# Tuning a minibinder against an ArsR family regulator

The target is an ArsR family transcriptional regulator from the TACK group of archaea, or possibly one domain of it.

Target sequence: METSERLMISNELILEEEDKAFKIIQALSSETSFRILKLLANESLDVSTIAKRLGVSEPYVSEEIKTFEKLDLIKVTYVPGKRGIKKVCELKMYKIIIYLKKDIEKV

Starting binder, 76 residues: QEEKLTEEEKQEIANIFENPEKYTNEEILDKAAEYSDAVREYLDKAEDNEEYEEILAKNFDKYPEVFKEMLKIINQ

The binder sets helices 3, 4 and 5 against a site with two parts. Target strands present Thr77, Tyr78, Val79, Pro80, Ile85 and Lys87, and a neighbouring helical surface carries Ser62, Glu63 and Lys66. All structures and outcomes here are computed rather than measured, so real binding may differ. Each round alters the current lead, meaning the best design so far.

## Round 1: N75E

Binder Asn75, in helix 5, touches target Thr77 and Tyr78 and hydrogen-bonds to the Tyr78 backbone. What happens with glutamate here?

Result: Predicted binding is greatly reduced, and the binder cannot be placed reliably. Glutamate is longer and lacks the amide's hydrogen-bond donor, which probably costs the backbone bond.

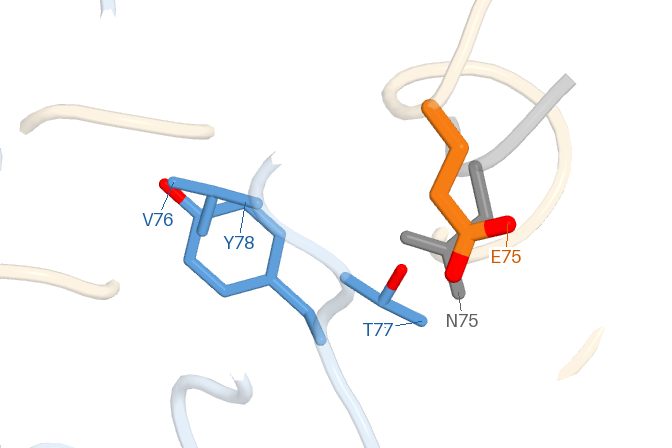
N75E beside target Val76, Thr77 and Tyr78, with the old side chain gray, the new one orange and target residues blue. Only one of the repeated predictions is pictured each time, with dashes for its possible hydrogen bonds; only those that persist from model to model count as bonds in the text.

## Round 2: R40Q + L43M + D44N

In binder helix 3, Arg40 and Leu43 rest against target Tyr78. Binder Asp44 hydrogen-bonds to that tyrosine, touches target Lys66 and forms a salt bridge with Lys87. How do glutamine, methionine and asparagine compare?

Result: The trio is predicted to weaken binding, and its placement is uncertain. Losing the salt bridge may contribute, but the three effects cannot be separated.

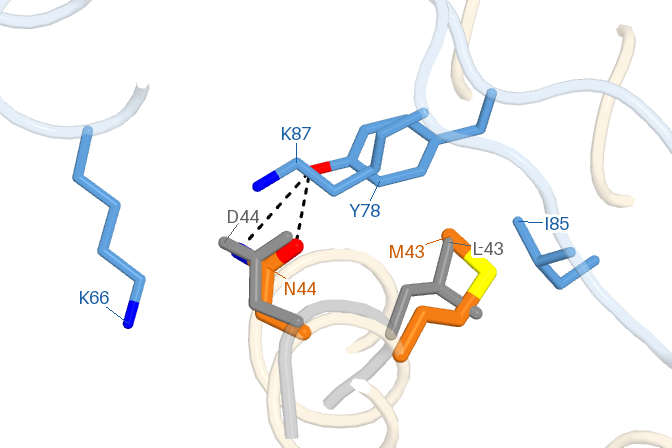
D44N and L43M with target Lys66, Tyr78, Ile85 and Lys87.

## Round 3: D44Q + E47K + N75Q

Binder Asp44 and Glu47, in helix 3, both pair with target Lys87 and hydrogen-bond to Tyr78 and Ser62 respectively. What if they become glutamine and lysine, while binder Asn75, on the target's Tyr78 backbone, lengthens to glutamine?

Result: The variant is predicted to bind far worse, with no dependable arrangement. A positive charge in place of the acids around target Lys87 is one plausible cause, and the longer amide is another.

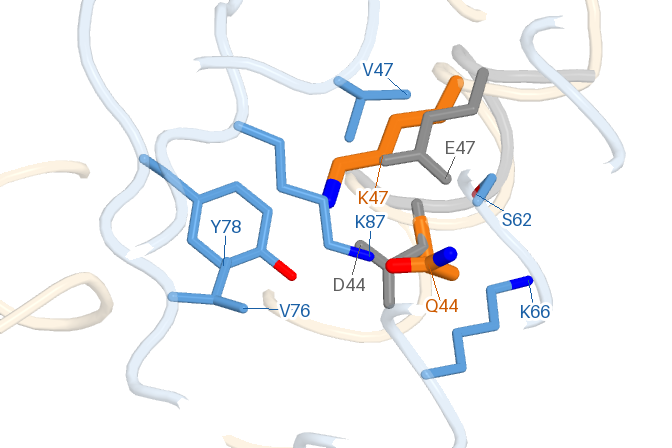
E47K and D44Q, overlaid on the earlier design's pose, with target Ser62, Lys66, Tyr78 and Lys87.

## Round 4: D48F

Binder Asp48, in helix 3, lies near the similarly charged target Glu63. What does phenylalanine do in its place?

Result: Predicted binding is improved, and this becomes the current lead. The ring lies against target Glu58, Pro59 and Ser62. It likely helps by relieving repulsion and covering nonpolar surface, such as the proline ring.

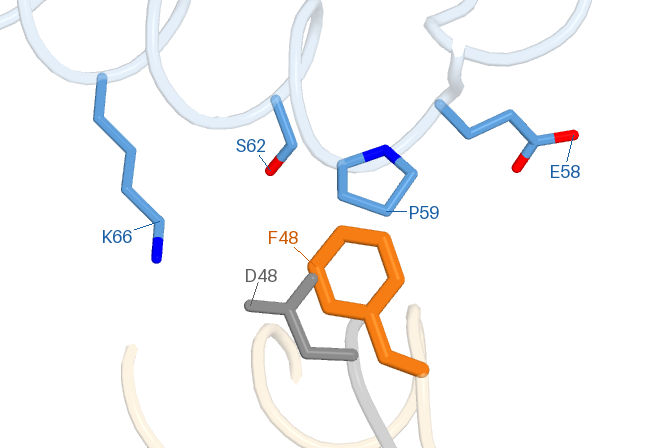
D48F with target Glu58, Pro59, Ser62 and Lys66.

## Round 5: N75E

Binder Asn75 still touches target Thr77 and Tyr78 and bonds to the latter's backbone. How does glutamate fare now that the binder carries Phe48?

Result: Again the substitution is predicted to weaken binding greatly. Glu75 keeps only its contact with target Thr77. Binder Ile74 also leaves target Tyr78, although binder Lys68 reaches target Pro80. This suggests that the backbone bond holds helix 5 in position.

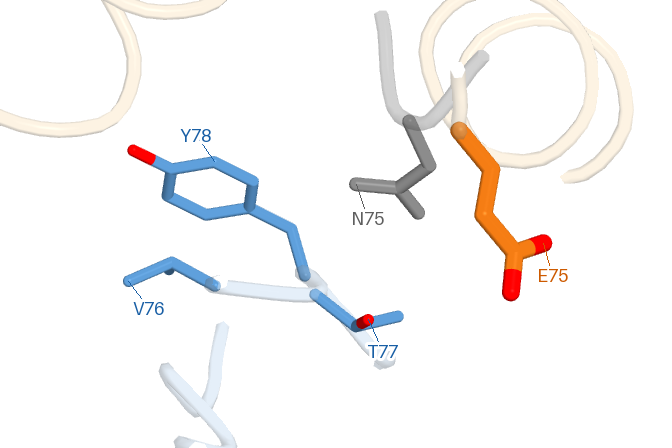
N75E with target Val76, Thr77 and Tyr78.

## Round 6: R40E + F48D + K72E

Binder Arg40 touches target Tyr78, and binder Phe48 covers target Glu58, Pro59 and Ser62. Lys72, in binder helix 5, has no lasting target contact. What follows if all three become acidic?

Result: Predicted binding is reduced. Glu40 still touches target Tyr78 but sits near target Glu69, Asp48 touches only target Pro59, and Glu72 finds no partner. Charge repulsion and loss of the ring could both contribute.

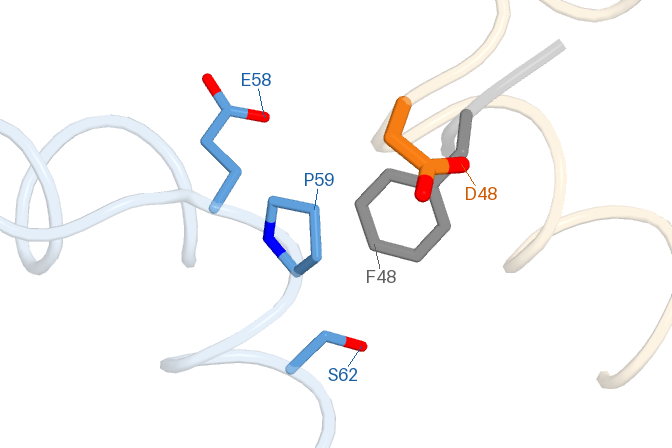
F48D with target Glu58, Pro59 and Ser62.

## Round 7: D44E

Binder Asp44 touches target Lys66, hydrogen-bonds to Tyr78 and pairs with Lys87. What is the effect of the same charge on a longer side chain?

Result: This design is predicted to bind worse. Glu44 keeps those interactions and even adds a salt bridge to target Lys66, so the contacts do not explain the decline.

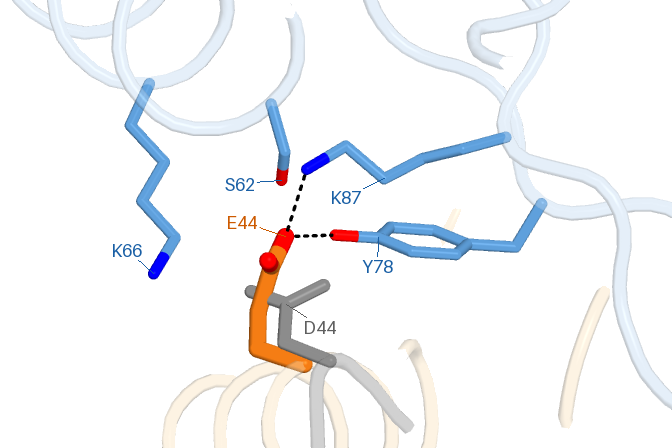
D44E with target Ser62, Lys66, Tyr78 and Lys87.

## Round 8: R40E

Binder Arg40 lies against target Tyr78. What does reversing its charge do alone?

Result: The reversal is predicted to weaken binding. Glu40 retains the tyrosine contact but sits near target Glu69, and binder Glu47 loses its packing and salt bridge with target Lys87. Repulsion may shift helix 3 enough to disturb that pair.

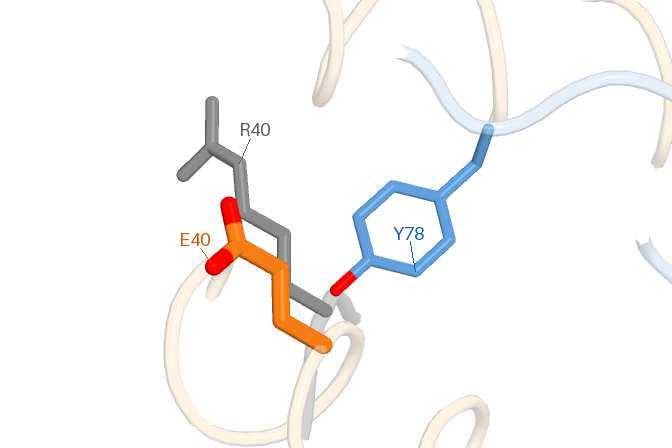
R40E with target Tyr78.

## Round 9: R40H

How does histidine compare with binder Arg40 as a partner for target Tyr78?

Result: Predicted binding is reduced. His40 still touches the tyrosine, so the contacts offer no clear explanation. Histidine is shorter and mostly neutral, which suggests that reach or positive charge matters here.

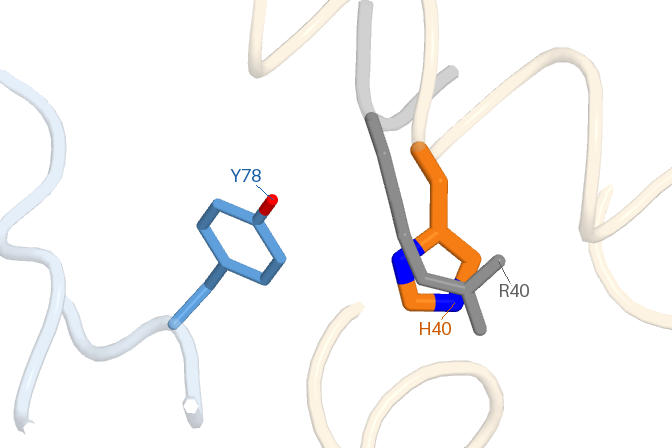
R40H with target Tyr78.

## Round 10: E53Q

Binder Glu53, in helix 4, rests against target Arg83 and forms a salt bridge with it. What happens when the acid becomes an amide?

Result: The substitution is predicted to strengthen binding and joins Phe48 in the current lead. Gln53 still touches target Arg83, without the salt bridge. The contacts do not account for the gain, though an exposed ion pair is often worth little and an amide is easier to remove from water.

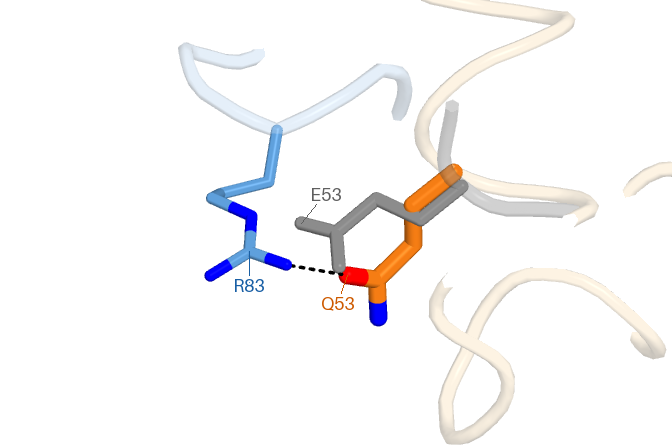
E53Q with target Arg83.

## Round 11: K22N + R40K + E47D

Lys22, in a binder loop, has no regular target partner. Binder Arg40 touches target Tyr78, while binder Glu47 hydrogen-bonds to target Ser62 and pairs with Lys87. What do asparagine, lysine and aspartate do at these positions?

Result: Predicted binding is improved, and all three enter the current lead. Asn22 stays out of contact and Lys40 keeps target Tyr78. Asp47 retains both polar links and now nestles against target Ser62, despite lying near Glu58.

Elsewhere, binder Phe48 trades target Glu58 for Glu63, binder Gln53 hydrogen-bonds to the target's Ile85 backbone, and binder Lys68 meets target Pro80. The shorter acid may let the binder settle differently, but this round cannot assign the credit.

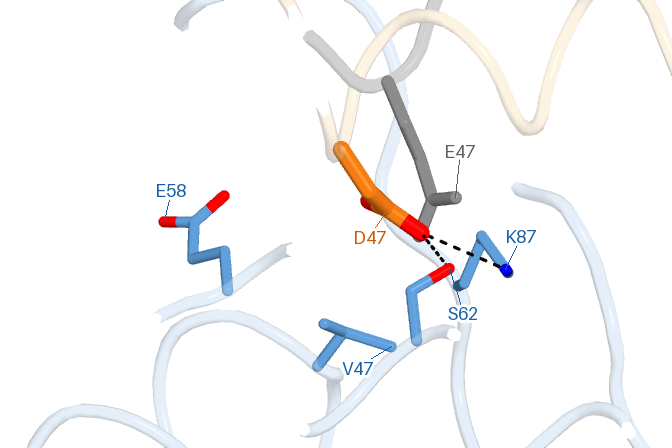
E47D with target Val47, Glu58, Ser62 and Lys87.

## Round 12: K40F + F60M + I74Q

Binder Lys40 and Ile74 touch target Tyr78 from helices 3 and 5, and Phe60 in binder helix 4 covers target Pro80 and Ile85. What if Lys40 becomes phenylalanine, Phe60 methionine and Ile74 glutamine?

Result: The combination is predicted to bind far worse, and no reliable complex emerges. Disturbed nonpolar packing along the target strands is a likely cause, though no single substitution can be blamed.

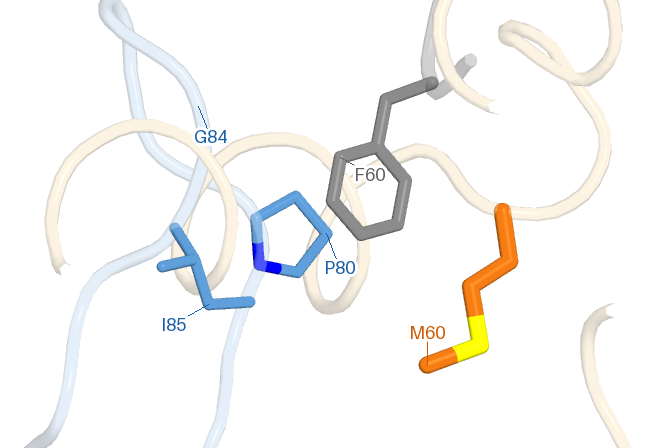
F60M, overlaid on the earlier design's pose, with target Pro80, Gly84 and Ile85.

## Round 13: A57L

Binder Ala57, in helix 4, touches Arg83 in a target loop. What does a larger nonpolar side chain do here?

Result: Predicted binding is sharply reduced, leaving the binder's position uncertain. The loop probably lies too close to leave room for leucine.

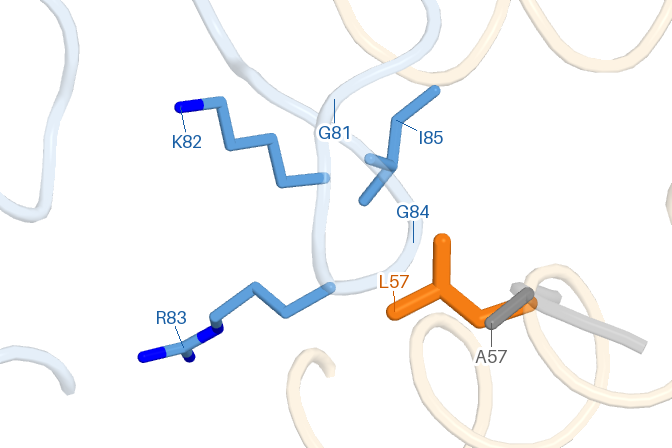
A57L, overlaid on the earlier design's pose, with target Gly81 through Ile85.

## Round 14: N75T

Binder Asn75 contacts target Thr77 and Tyr78, including the backbone hydrogen bond. How does threonine, also small and polar, compare?

Result: Threonine is predicted to weaken binding greatly, and no trustworthy placement is found. Its shorter, branched side chain may fail to reach the backbone, so polarity alone seems insufficient.

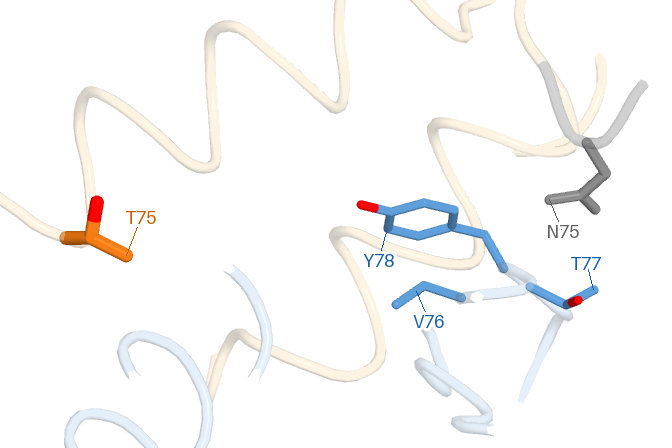
N75T, overlaid on the earlier design's pose, with target Val76, Thr77 and Tyr78.

## Round 15: L71K

Binder Leu71, in helix 5, sits among target Tyr78, Val79, Pro80 and Ile85. What happens with lysine?

Result: The variant is predicted to bind much worse and has no well-defined place on the target. Burying a charge in this nonpolar patch is probably too costly.

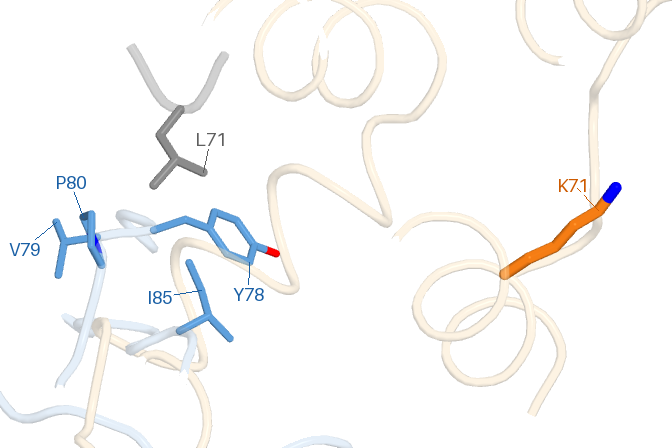
L71K, overlaid on the earlier design's pose, with target Tyr78, Val79, Pro80 and Ile85.

## Round 16: D47Y + E50D + Q53Y

Binder Asp47 links to target Ser62 and Lys87. In helix 4, binder Glu50 pairs with target Arg83, and binder Gln53 bonds to the target's Ile85 backbone. What comes of two tyrosines and a shorter acid?

Result: Predicted binding is reduced. Tyr47 touches target Val47, Glu58, Ser62 and Lys87 and bonds to the Lys87 backbone, while Tyr53 meets target Arg83 and Gly84. Asp50 has no lasting partner, and binder Phe48 leaves target Ser62. The new contacts apparently do not repay the lost salt bridges and hydrogen bonds.

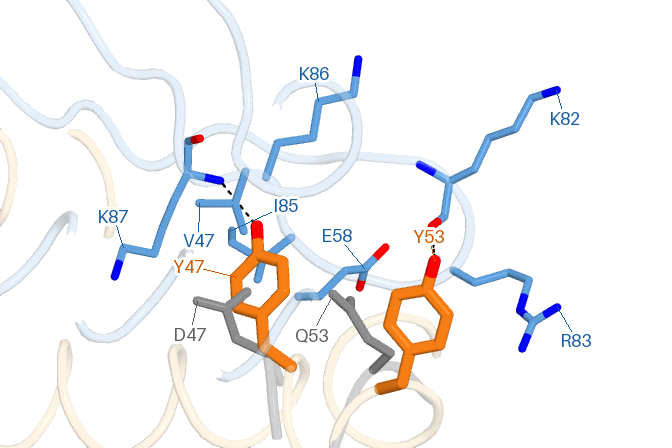
D47Y and Q53Y with target Val47, Glu58, Arg83, Ile85 and Lys87.

## Round 17: D47E

Binder Asp47 hydrogen-bonds to target Ser62 and pairs with Lys87, but lies near the target's acidic Glu58. What does returning to glutamate do?

Result: The reversion is predicted to weaken binding. Glu47 keeps both polar links, but binder Gln53 loses its bond to target Ile85, binder Lys68 leaves target Pro80, and binder Phe48 moves from target Glu63 back to Glu58. These changes undo those of round 11, suggesting that the shorter acid helps seat the wider interface.

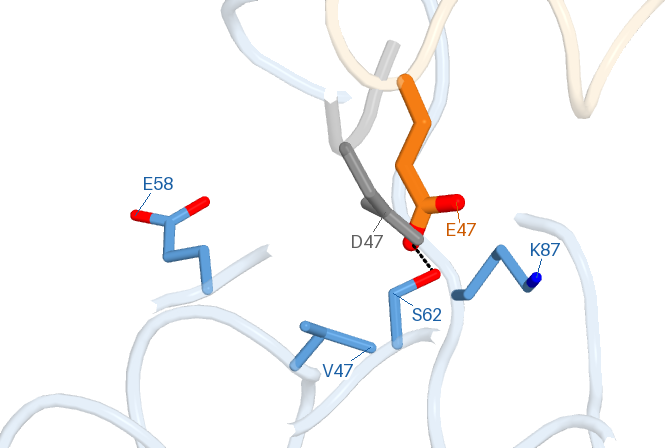
D47E with target Val47, Glu58, Ser62 and Lys87.

## Round 18: D47N + Q53Y + N75W

Binder Asp47 engages target Ser62 and Lys87, while binder Gln53 and Asn75 bond to the target backbone at Ile85 and Tyr78. How do asparagine, tyrosine and tryptophan fare in their places?

Result: Predicted binding is greatly reduced, and the complex cannot be modelled with confidence. Removing the charge and replacing both backbone-bonding amides with bulky rings could each contribute.

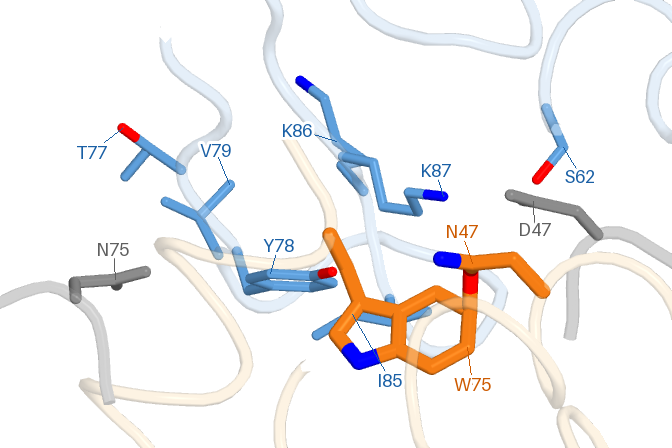
D47N and N75W, overlaid on the earlier design's pose, with target Ser62, Thr77, Tyr78 and Lys87.

## The best design: K22N + R40K + E47D + D48F + E53Q

The design from round 11 is the best overall and is predicted to bind far better than the start, with a confidently modelled interface.

Final binder: QEEKLTEEEKQEIANIFENPENYTNEEILDKAAEYSDAVKEYLDKADFNEEYQEILAKNFDKYPEVFKEMLKIINQ

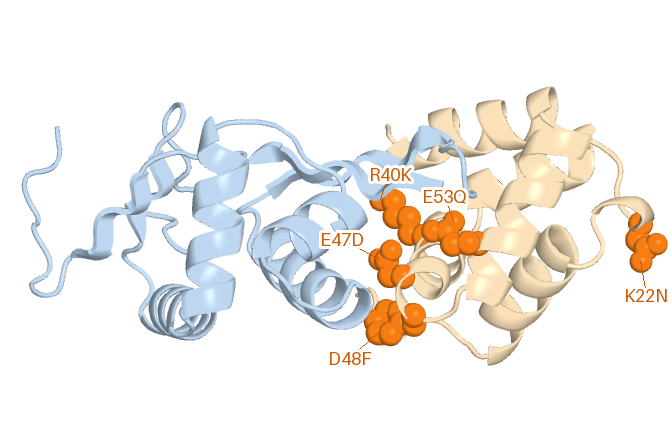
The whole final complex, with the target pale blue, the binder pale orange and side chains that differ from the start as orange spheres.

## What this target wants from a binder

Along the target strands, the predictions favor nonpolar packing beside a precise backbone hydrogen bond. Binder Leu71 covers target Tyr78, Val79, Pro80 and Ile85, and binder Asn75 bonds to the Tyr78 backbone. Binder Leu43, Leu56, Phe60 and Ile74 extend the packing, though none is tested alone.

On binder helix 3, they favor short acids at 44 and 47 to pair with target Lys87 and hydrogen-bond to Tyr78 and Ser62. They also favor phenylalanine at binder position 48, over target Pro59, and a long, positive side chain at binder position 40.

Near the target's Arg83 loop, the preferred binder residues are a small alanine at 57 and a neutral glutamine at 53, with Glu50 supplying a salt bridge.

In the binder, the predictions argue against acids at 40 or 48, longer acids at 44 or 47, bulk at 57, lysine at 71 and replacing Asn75. Extra contacts alone are a poor guide: side-chain length, charge and fit appear to matter more for predicted binding.